The target is a DUF4145 domain-containing protein from Pirellulales.

Target sequence: MVTNATRYFWQKAVTCNARQMLHLAEASLERGSTIEAGCRLREAVRVWLEAECQYGQCAPKSCGKRSTRPSPRTLAFALRNAGHCSREKVDDIIDILRIGNDAAHLVAVRPELVLAAISLLHAYLDRSPYLIESTKGGRS

Starting nanobody, numbered sequentially along the chain: QVQLQESGGGLVQPGGSLRLSCAASGTDLDSHATGWYRQAPGKERELVASIFSSGNKFYAESVEGRFTISRDNVKNTLYLQMNSLKPEDTAMYYCRDDYNDSWGQGTQVTVSS

Folding the sequences together gives this model.
Amino acid sequence: MVTNATRYFWQKAVTCNARQMLHLAEASLERGSTIEAGCRLREAVRVWLEAECQYGQCAPKSCGKRSTRPSPRTLAFALRNAGHCSREKVDDIIDILRIGNDAAHLVAVRPELVLAAISLLHAYLDRSPYLIESTKGGRS
Amino acid sequence: QVQLQESGGGLVQPGGSLRLSCAASGTDLDSHATGWYRQAPGKERELVASIFSSGNKFYAESVEGRFTISRDNVKNTLYLQMNSLKPEDTAMYYCRDDYNDSWGQGTQVTVSS
């Protein structure tokens, strides 16, 4: 079980990593690569959600294969189904992931919409980086 | 079947206002990101405003402070209130359901002196 102090340090590192990926995504848009921006946006969401699911002990079971990492979408629904993440937050995360996926696959998505999705994720990382509230000993 | 129908466009003087509507069927507008796009003659289609499932909003820099996107979940209708219109806002305006990659037919907005 992850202690509160250990979680704080770990989440701070994960949040910093996700923010770096978002800065790279923004730089990619400035250079005209919407595909790269989409890829980086999806990965920023993934690393953030992986950490939250691990802390909440609701990570979907992998079949013991590392090449079968749960999708970011699967992670988002795991958090929602465990009761740790509101439907509204999950819906926004799904919006962000679809925009990133469309950009990465050359679906007709405007760079401005990718930037909007990046901006929304920045706001979540700044305001609500802990999707699962930290509570002591299973009491809440 | 997703259907999107825009209305509310027209001819307006500079500084005037218009309110665009997009009636949706076959999808719930509050279940995913939706938005308004425009295409001026000889230009590429561009995002004007977007509203996310939670109600969070995004605006293109060129319209910030002048346009307001909103959604009526009971009527399943997306709105764009356009104030302080400029000739540069002249374009065909489209609503889009970003989840289903569906577009309306468009409504023309013309701002001329």
């Amino acid at each position: 079980m992850v202690t509160n102090a250990t979680r704080y340090f770990w989440q701070k590192a994960v949040t910093c990593n996700a923010r770096q990926m978002l800065h790279l995504a923004e730089a990619s848009l400035e250079r005209g690569s919407t595909i790269e921006a989409g890829c980086r946006l999806r990965e920023a969401v993934r690393v953030w959600l992986e950490a939250e699911c691990q802390y909440g002990q609701c990570a979907p079971k992998s079949c013991g294969k590392r090449s079968t990492r749960p999708s970011p979408r699967t992670l988002a629904f795991a958090l929602r189904n465990a009761g740790h993440c509101s439907r509204e937050k999950v819906d926004d995360i799904i919006d962000i992931l679809r925009i990133g996926n469309d950009a990465a696959h050359l679906v007709a998505v405007r760079p401005e919409l990718v930037l909007a999705a990046i901006s929304l994720l920045h706001a979540y990382l700044d305001r609500s980086p802990y999707l699962i509230e930290s509570t002591k000993g299973g009491r809440s | 079947q997703v259907q999107l129908q825009e209305s509310g466009g027209g001819l307006v003087q500079p500084g005037g206002s218009l309110r665009l509507s997009c009636a949706a069927s076959g999808t719930d507008l509050d279940s995913h990101a939706t938005g308004w796009y425009r295409q001026a003659p000889g230009k590429e289609r561009e995002l004007v405003a977007s509203i996310f499932s939670s109600g969070n909003k995004f605006y293109a820099e060129s319209v910030e402070g002048r346009f307001t996107i909103s959604r009526d979940n009971v009527k399943n209708t997306l709105y764009l209130q356009m104030n302080s219109l400029k000739p540069e806002d002249t374009a065909m305006y489209y609503c889009r359901d970003d989840y289903n990659d569906s577009w309306g037919q468009g409504t023309q907005v013309t701002v001329s002196s």

All structures and binding outcomes described here were predicted by computation, and none was measured.

The first variant, D98W/Y99D, was predicted to bind more weakly than the starting nanobody. Both replacements lay in CDR3, where the binder's D98 had only grazed target L113 and its Y99 had rested against target R98. The variant could not be placed reliably on the target, so its new contacts were unknown. An aromatic ring offers a broad face to an arginine side chain, and aspartate, despite its complementary charge, may have been a poor substitute. The added bulk of tryptophan could also have contributed.

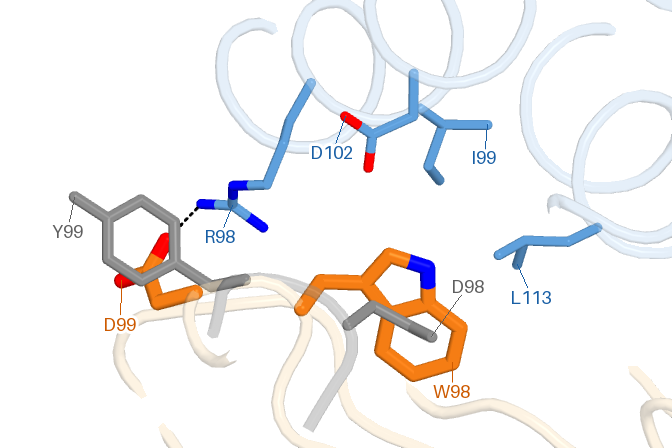
D98W/Y99D near target R98, I99, D102 and L113, with old side chains in gray, new ones in orange and target residues in blue. Each close-up shows one of several predicted models, with close polar atoms joined by dashes; the text counts only contacts that most of the models share.

S53K/Y99T also ranked worse than the start. In CDR2, S53 had lain against target D91 and hydrogen-bonded to target D95 through both its backbone and its hydroxyl. Lysine seemed chemically suited to these acidic neighbors, but no dependable complex emerged to show whether it reached them. Threonine meanwhile removed the ring that had met target R98, a loss that may have outweighed any electrostatic benefit.

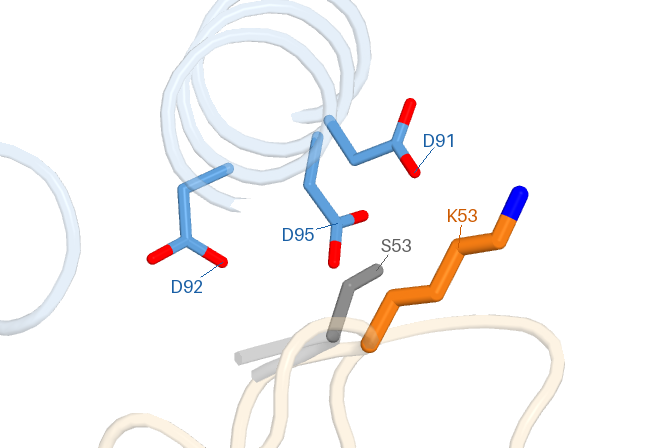
S53K beside target D91, D92 and D95.

For N56I/Y99W, predicted binding was weaker. The binder's N56, in CDR2, had formed a hydrogen bond with target D92 while touching target L120. Isoleucine could in principle have suited the leucine, but it had no polar group to offer, and tryptophan changed the size and shape of the ring facing target R98. The binding geometry was left uncertain. Keeping position 99 aromatic was not enough in this combination.

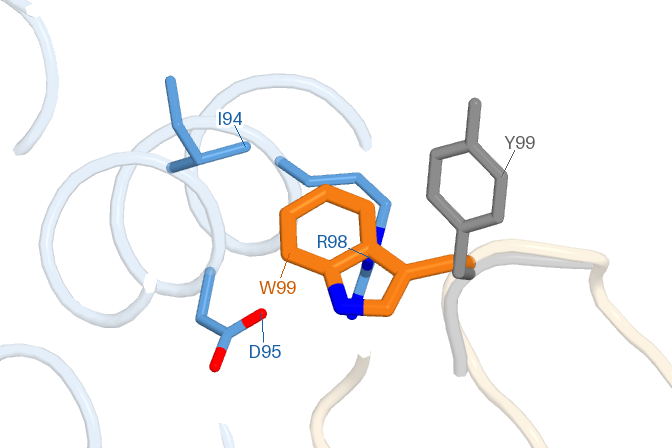
Y99W near target I94, D95 and R98, with the variant laid onto the earlier design's pose.

The double replacement S53H/S54N ranked below the starting sequence. The adjacent CDR2 serines had engaged a cluster of target aspartates, S53 bonding to D95 and S54 to D92, each through backbone and side chain. Histidine and asparagine can also donate hydrogen bonds, but they hold their donors farther from the main chain. Although the prediction settled on no clear arrangement, one reading was that this loop needed the right donor geometry as well as polarity.

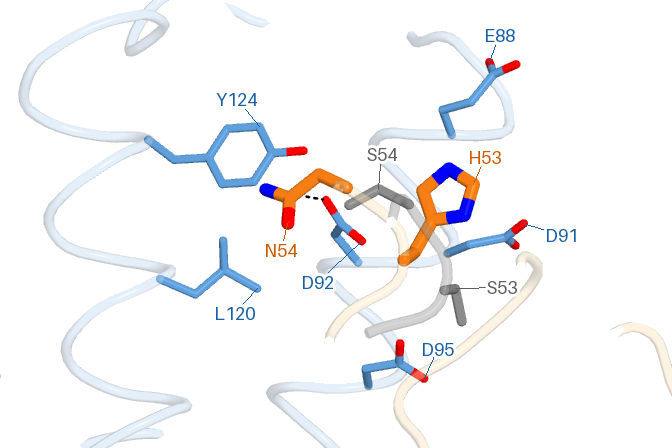
S53H/S54N among target E88, D91, D92, D95, L120 and Y124.

F52I/S54G was predicted to bind more weakly. The ring of F52, in CDR2, had spanned target D95, I99, A116 and L120, a largely nonpolar patch bordering the acidic cluster. Isoleucine kept the hydrophobic character but was smaller and branched close to the backbone. Glycine removed the hydroxyl that had bonded to target D92 and would have made the loop more flexible. Either change might explain why the variant found no well-defined position on the target.

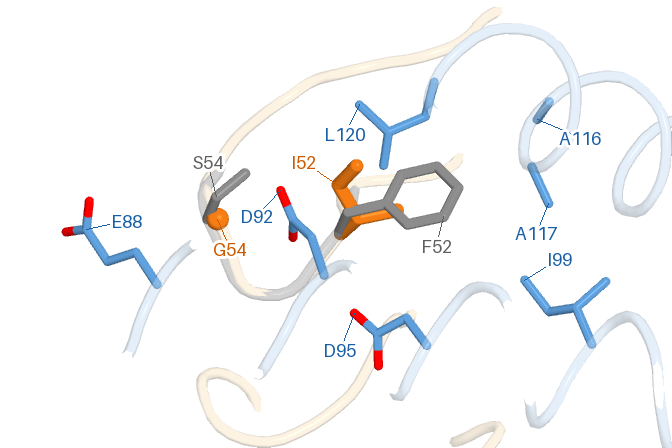
F52I/S54G overlaid on the earlier design's pose, near target E88, D92, D95, I99, A116, A117 and L120.

Predicted binding was likewise weaker with F52L/D98N, and the modelled complex was unreliable. The CDR2 serines were intact here, and the CDR3 replacement removed a charge from a residue that had scarcely reached target L113. Suspicion therefore fell on the loss of the phenylalanine, whose flat ring probably covered target I99, A116 and L120 better than an aliphatic chain could. An effect of asparagine on the shape of CDR3 could not be excluded.

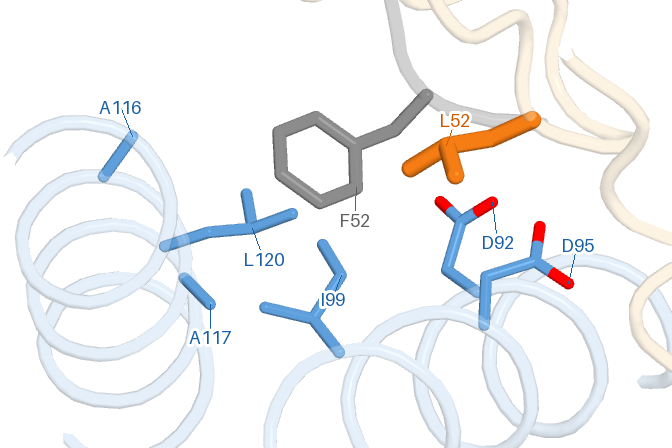
F52L with target D92, D95, I99, A116, A117 and L120.

A33D/S53H ranked worse than the start. A33, in CDR1, had sat against target D95 and hydrogen-bonded to it through the backbone. Aspartate at this position would have brought a negative charge close to that carboxylate, while histidine removed the serine hydroxyl that bonded to the same target residue. Disruption around target D95 was a plausible cause, though the new contacts could not be established.

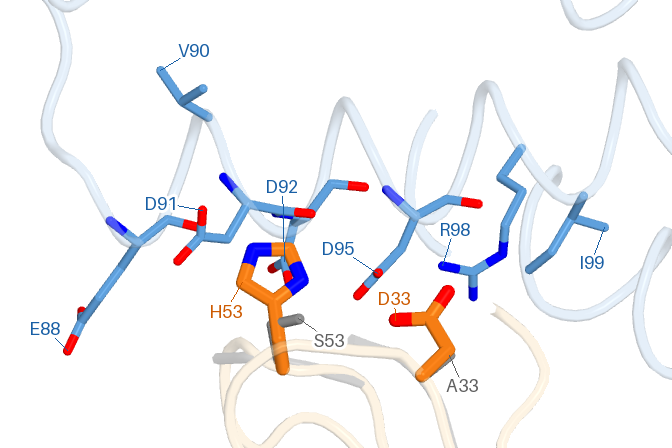
A33D/S53H superposed on the earlier design's pose, near target E88, V90, D91, D92, D95, R98 and I99.

The variant S31T/S54F was predicted to bind more weakly. S31 lay in CDR1 at the margin of the interface, just brushing target D95, and threonine was a conservative replacement. The change at 54 was more drastic, putting a large nonpolar ring where a hydroxyl had bonded to target D92. No trustworthy placement was obtained. Covering a carboxylate without supplying a hydrogen-bond partner is generally costly, which made the phenylalanine the likelier cause.

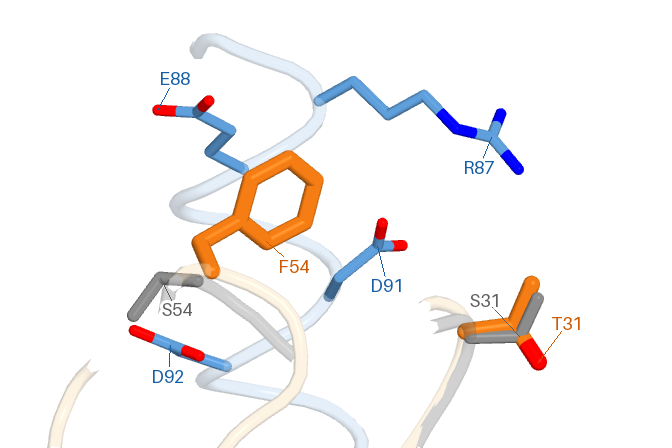
S31T/S54F set onto the earlier design's pose, with target R87, E88, D91 and D92.

With H32E/A33K, the ranking was again worse. The binder's H32, in CDR1, had made only glancing contact with target D95 and R98, whereas A33 had fitted directly against target D95. On paper, glutamate could have paired with the arginine and lysine with the aspartate, but the prediction gave no convincing complex. A long, charged side chain may have been hard to accommodate at 33, where the backbone itself approached the target.

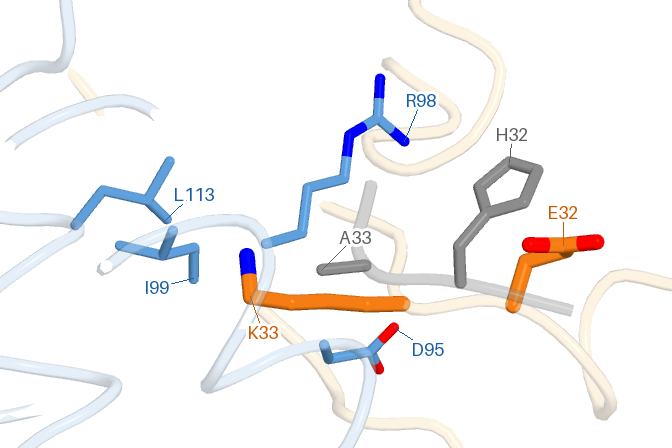
H32E/A33K near target D95, R98, I99 and L113.

N56D/D98E gave weaker predicted binding. The amide of the binder's N56 had been able to donate a hydrogen bond to target D92. Aspartate, almost identical in shape, would normally lack that donor and repel the carboxylate. The other replacement lengthened an acidic side chain on the fringe of target L113. With the binding mode unresolved, charge repulsion at 56 was a reasonable but unconfirmed explanation.

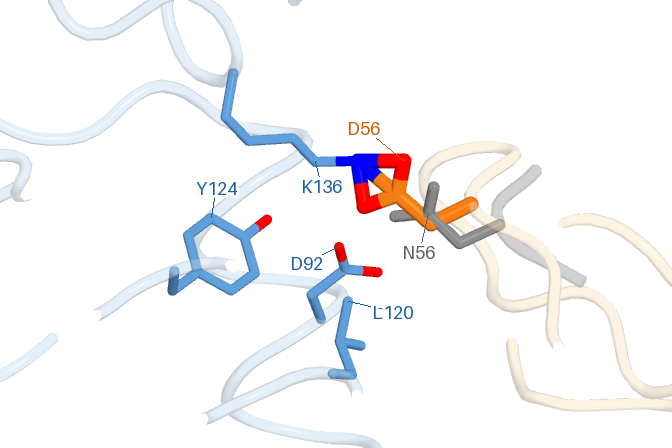
N56D with target D92, L120, Y124 and K136.

S53R/Y99W ranked below the start as well. Arginine offered a positive charge to target D91 and D95, but gave up the short hydrogen bond from serine to D95. Tryptophan again replaced the tyrosine that had lain against target R98. The variant had no credible docking arrangement, and the outcome could not be assigned to either residue, although both variants containing W99 had now fared worse.

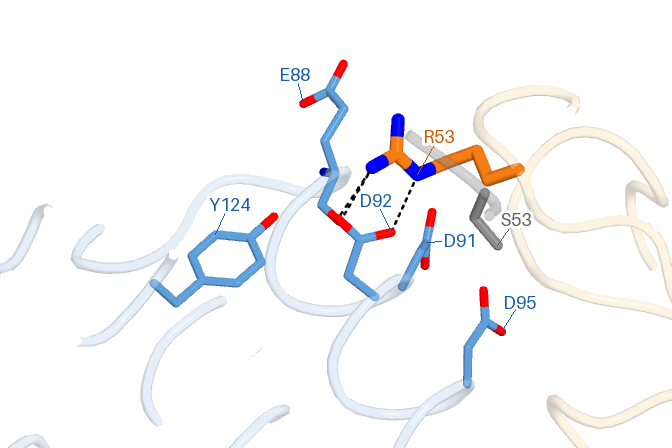
S53R near target E88, D91, D92, D95 and Y124.

H32Y/Y99Q was predicted to bind more weakly than the starting nanobody. It enlarged a CDR1 residue that had been in slight contact with target D95 and R98, and exchanged the CDR3 ring on target R98 for a flexible amide. Its orientation on the target was uncertain. A tyrosine at 32 evidently did not make up for the one removed at 99, and may have carried a cost of its own.

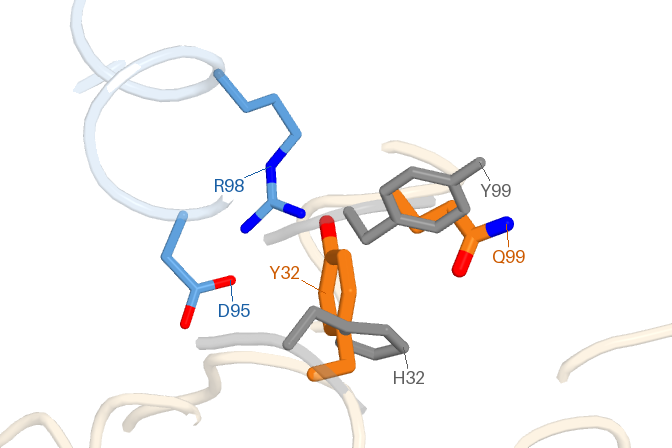
H32Y/Y99Q placed onto the earlier design's pose, beside target D95 and R98.

A33V/S53K was predicted to bind more tightly than the start and became the parent sequence. V33 stayed against target D95, although the backbone hydrogen bond made by alanine was no longer seen. K53 kept the contact with target D91 and the backbone bond to target D95, but lacked the hydroxyl's bond, and the neighboring S54 lost its backbone bond to target D92. These contacts did not account for the gain. Valine may have filled its space better, or lysine may have benefited from the acidic surroundings. Since S53K had also appeared in S53K/Y99T, the comparison suggested that adding V33, keeping Y99, or both had made the difference.

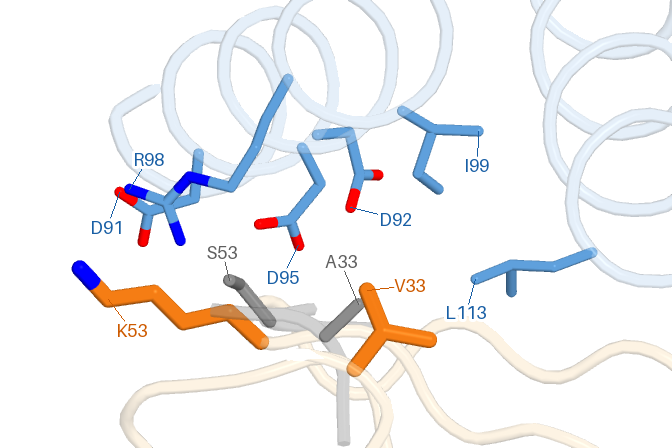
A33V/S53K with target D91, D92, D95, R98, I99 and L113.

Introduced into this parent sequence, S54G/Y99N made predicted binding much weaker. S54 had been touching target E88 and hydrogen-bonding to target D92, while Y99 still lay against target R98. The replacements stripped a hydroxyl from CDR2 and a ring from CDR3 at once, and the complex could no longer be modelled with confidence. The large decline fitted the earlier results at both positions without revealing which mattered more.

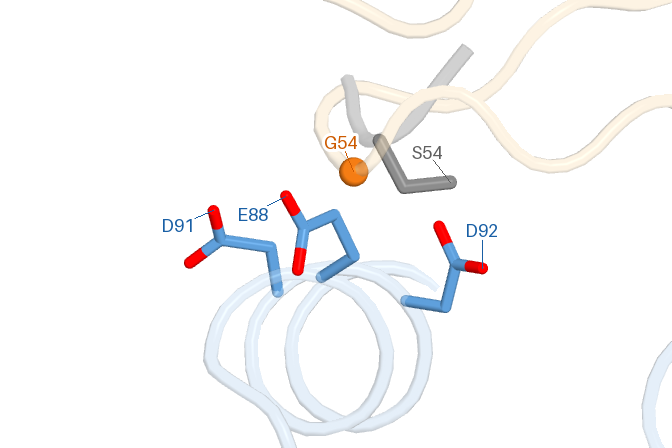
S54G near target E88, D91 and D92.

N56Y/F58D ranked about the same as the parent sequence, which was retained. Y56 gave up the hydrogen bond to target D92, but extended over target S119, L120 and A123 and bonded to the backbone of S119. At the end of CDR2, F58 had covered target A116 and S119, whereas D58 reached only A116. Elsewhere in the binder, V33 and S54 recovered their backbone bonds to target D95 and D92 respectively, K53 lost its own to D95, and framework L47 touched target L113. A gain from the new ring may have been cancelled by removal of the old one.

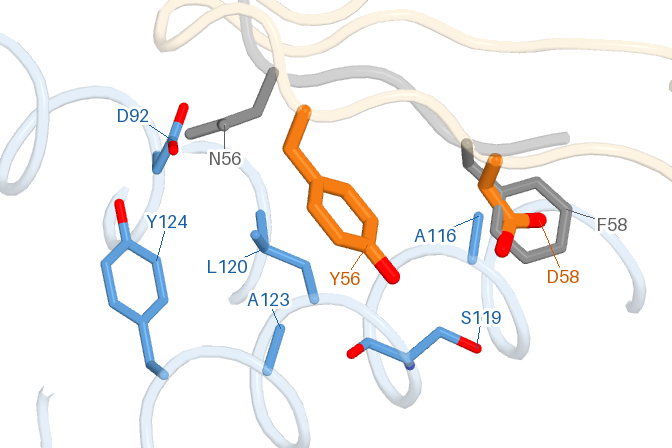
N56Y/F58D with target D92, A116, S119, L120, A123 and Y124.

Predicted binding was stronger for S31T/N56Y, which became the new parent sequence, carrying V33 and K53 forward. Y56 again traded the bond to target D92 for a position along target S119, L120 and A123, now hydrogen-bonding to both the backbone and the side chain of S119. Tyrosine suited this stretch of helix, offering a ring to the nonpolar residues and a hydroxyl to the serine, and this time F58 remained beside it. The binder's V33 shifted its contact from target D95 to L113. Neither serine nor threonine at 31 touched the target consistently, so Y56 was the more probable source of the gain, though it was not tested alone.

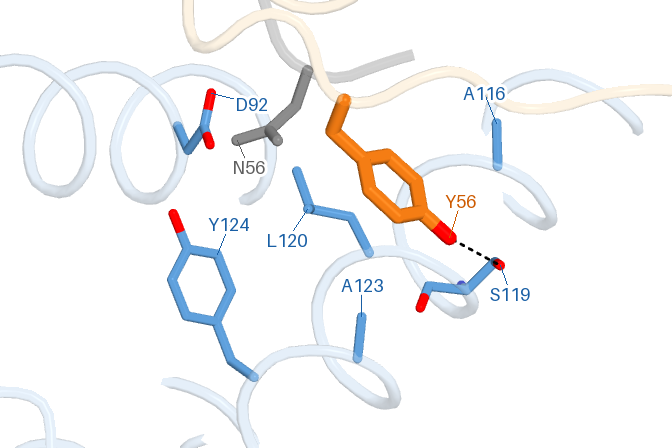
N56Y with target D92, A116, S119, L120, A123 and Y124.

T31S/K53S was predicted to bind far more tightly than that parent sequence and replaced it. Both changes restored starting residues. K53 had by then formed a salt bridge with target D91. In its place, S53 lay against D91, hydrogen-bonded to it, and added a backbone bond to target D92. S31 made only a faint contact with target D91, and V33 returned from target L113 to D95. The short serine may have let CDR2 settle more closely onto the aspartates, without the cost of immobilizing a flexible lysine. A share for position 31 remained possible, since the two replacements were made together.

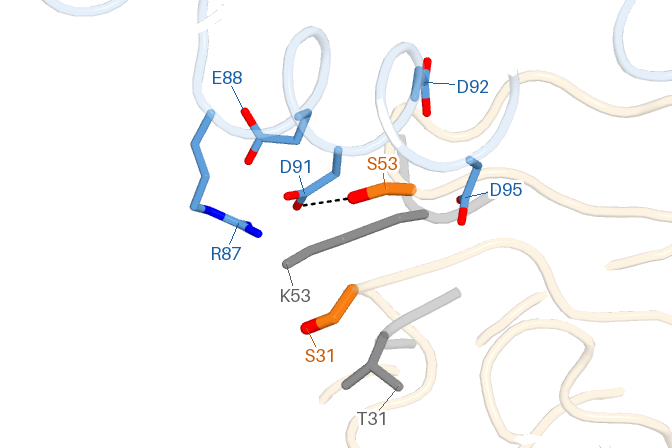
T31S/K53S near target R87, E88, D91, D92 and D95.

This last variant was the best overall. It differed from the start only by A33V/N56Y, ranked far better, and had a confidently predicted interface.

Final sequence: QVQLQESGGGLVQPGGSLRLSCAASGTDLDSHVTGWYRQAPGKERELVASIFSSGYKFYAESVEGRFTISRDNVKNTLYLQMNSLKPEDTAMYYCRDDYNDSWGQGTQVTVSS

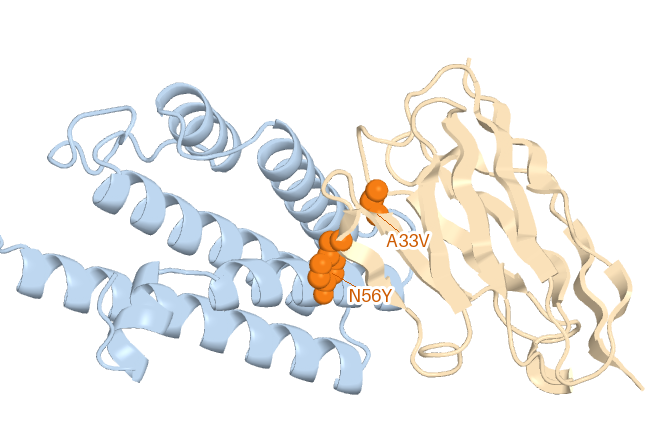
The final complex, with the target in pale blue, the binder in pale orange and the side chains that differ from the start as orange spheres.

The predictions favored a binder that used CDR2 to meet two neighboring helical surfaces of the target, one acidic and one largely nonpolar. On the acidic side, they favored small hydrogen-bond donors, with S53 and S54 engaging target D91 and D92, and a compact nonpolar residue, V33, against target D95 with its backbone bonded to it. On the nonpolar side, they favored aromatic rings: F52 reaching from target D95 to A116 and L120, Y56 along target S119, L120 and A123 with its hydroxyl available for bonding, and F58 over target L115, A116 and S119. In CDR3, Y99 lay against target R98 and D98 against target L113, while framework Y37 and L47 met target R110 and E112.

Because every variant carried paired replacements, the cautions for single positions were inferences. The predictions disfavored variants with a charge at 33, an aliphatic residue at 52, isoleucine or aspartate at 56, or any tested replacement of H32, S54, D98 or Y99. Lysine at 53 was tolerated, but the best design held serine there. Against this acidic patch, the predictions favored short, well-placed donors over long positive side chains, supported by aromatic coverage of the adjoining helix.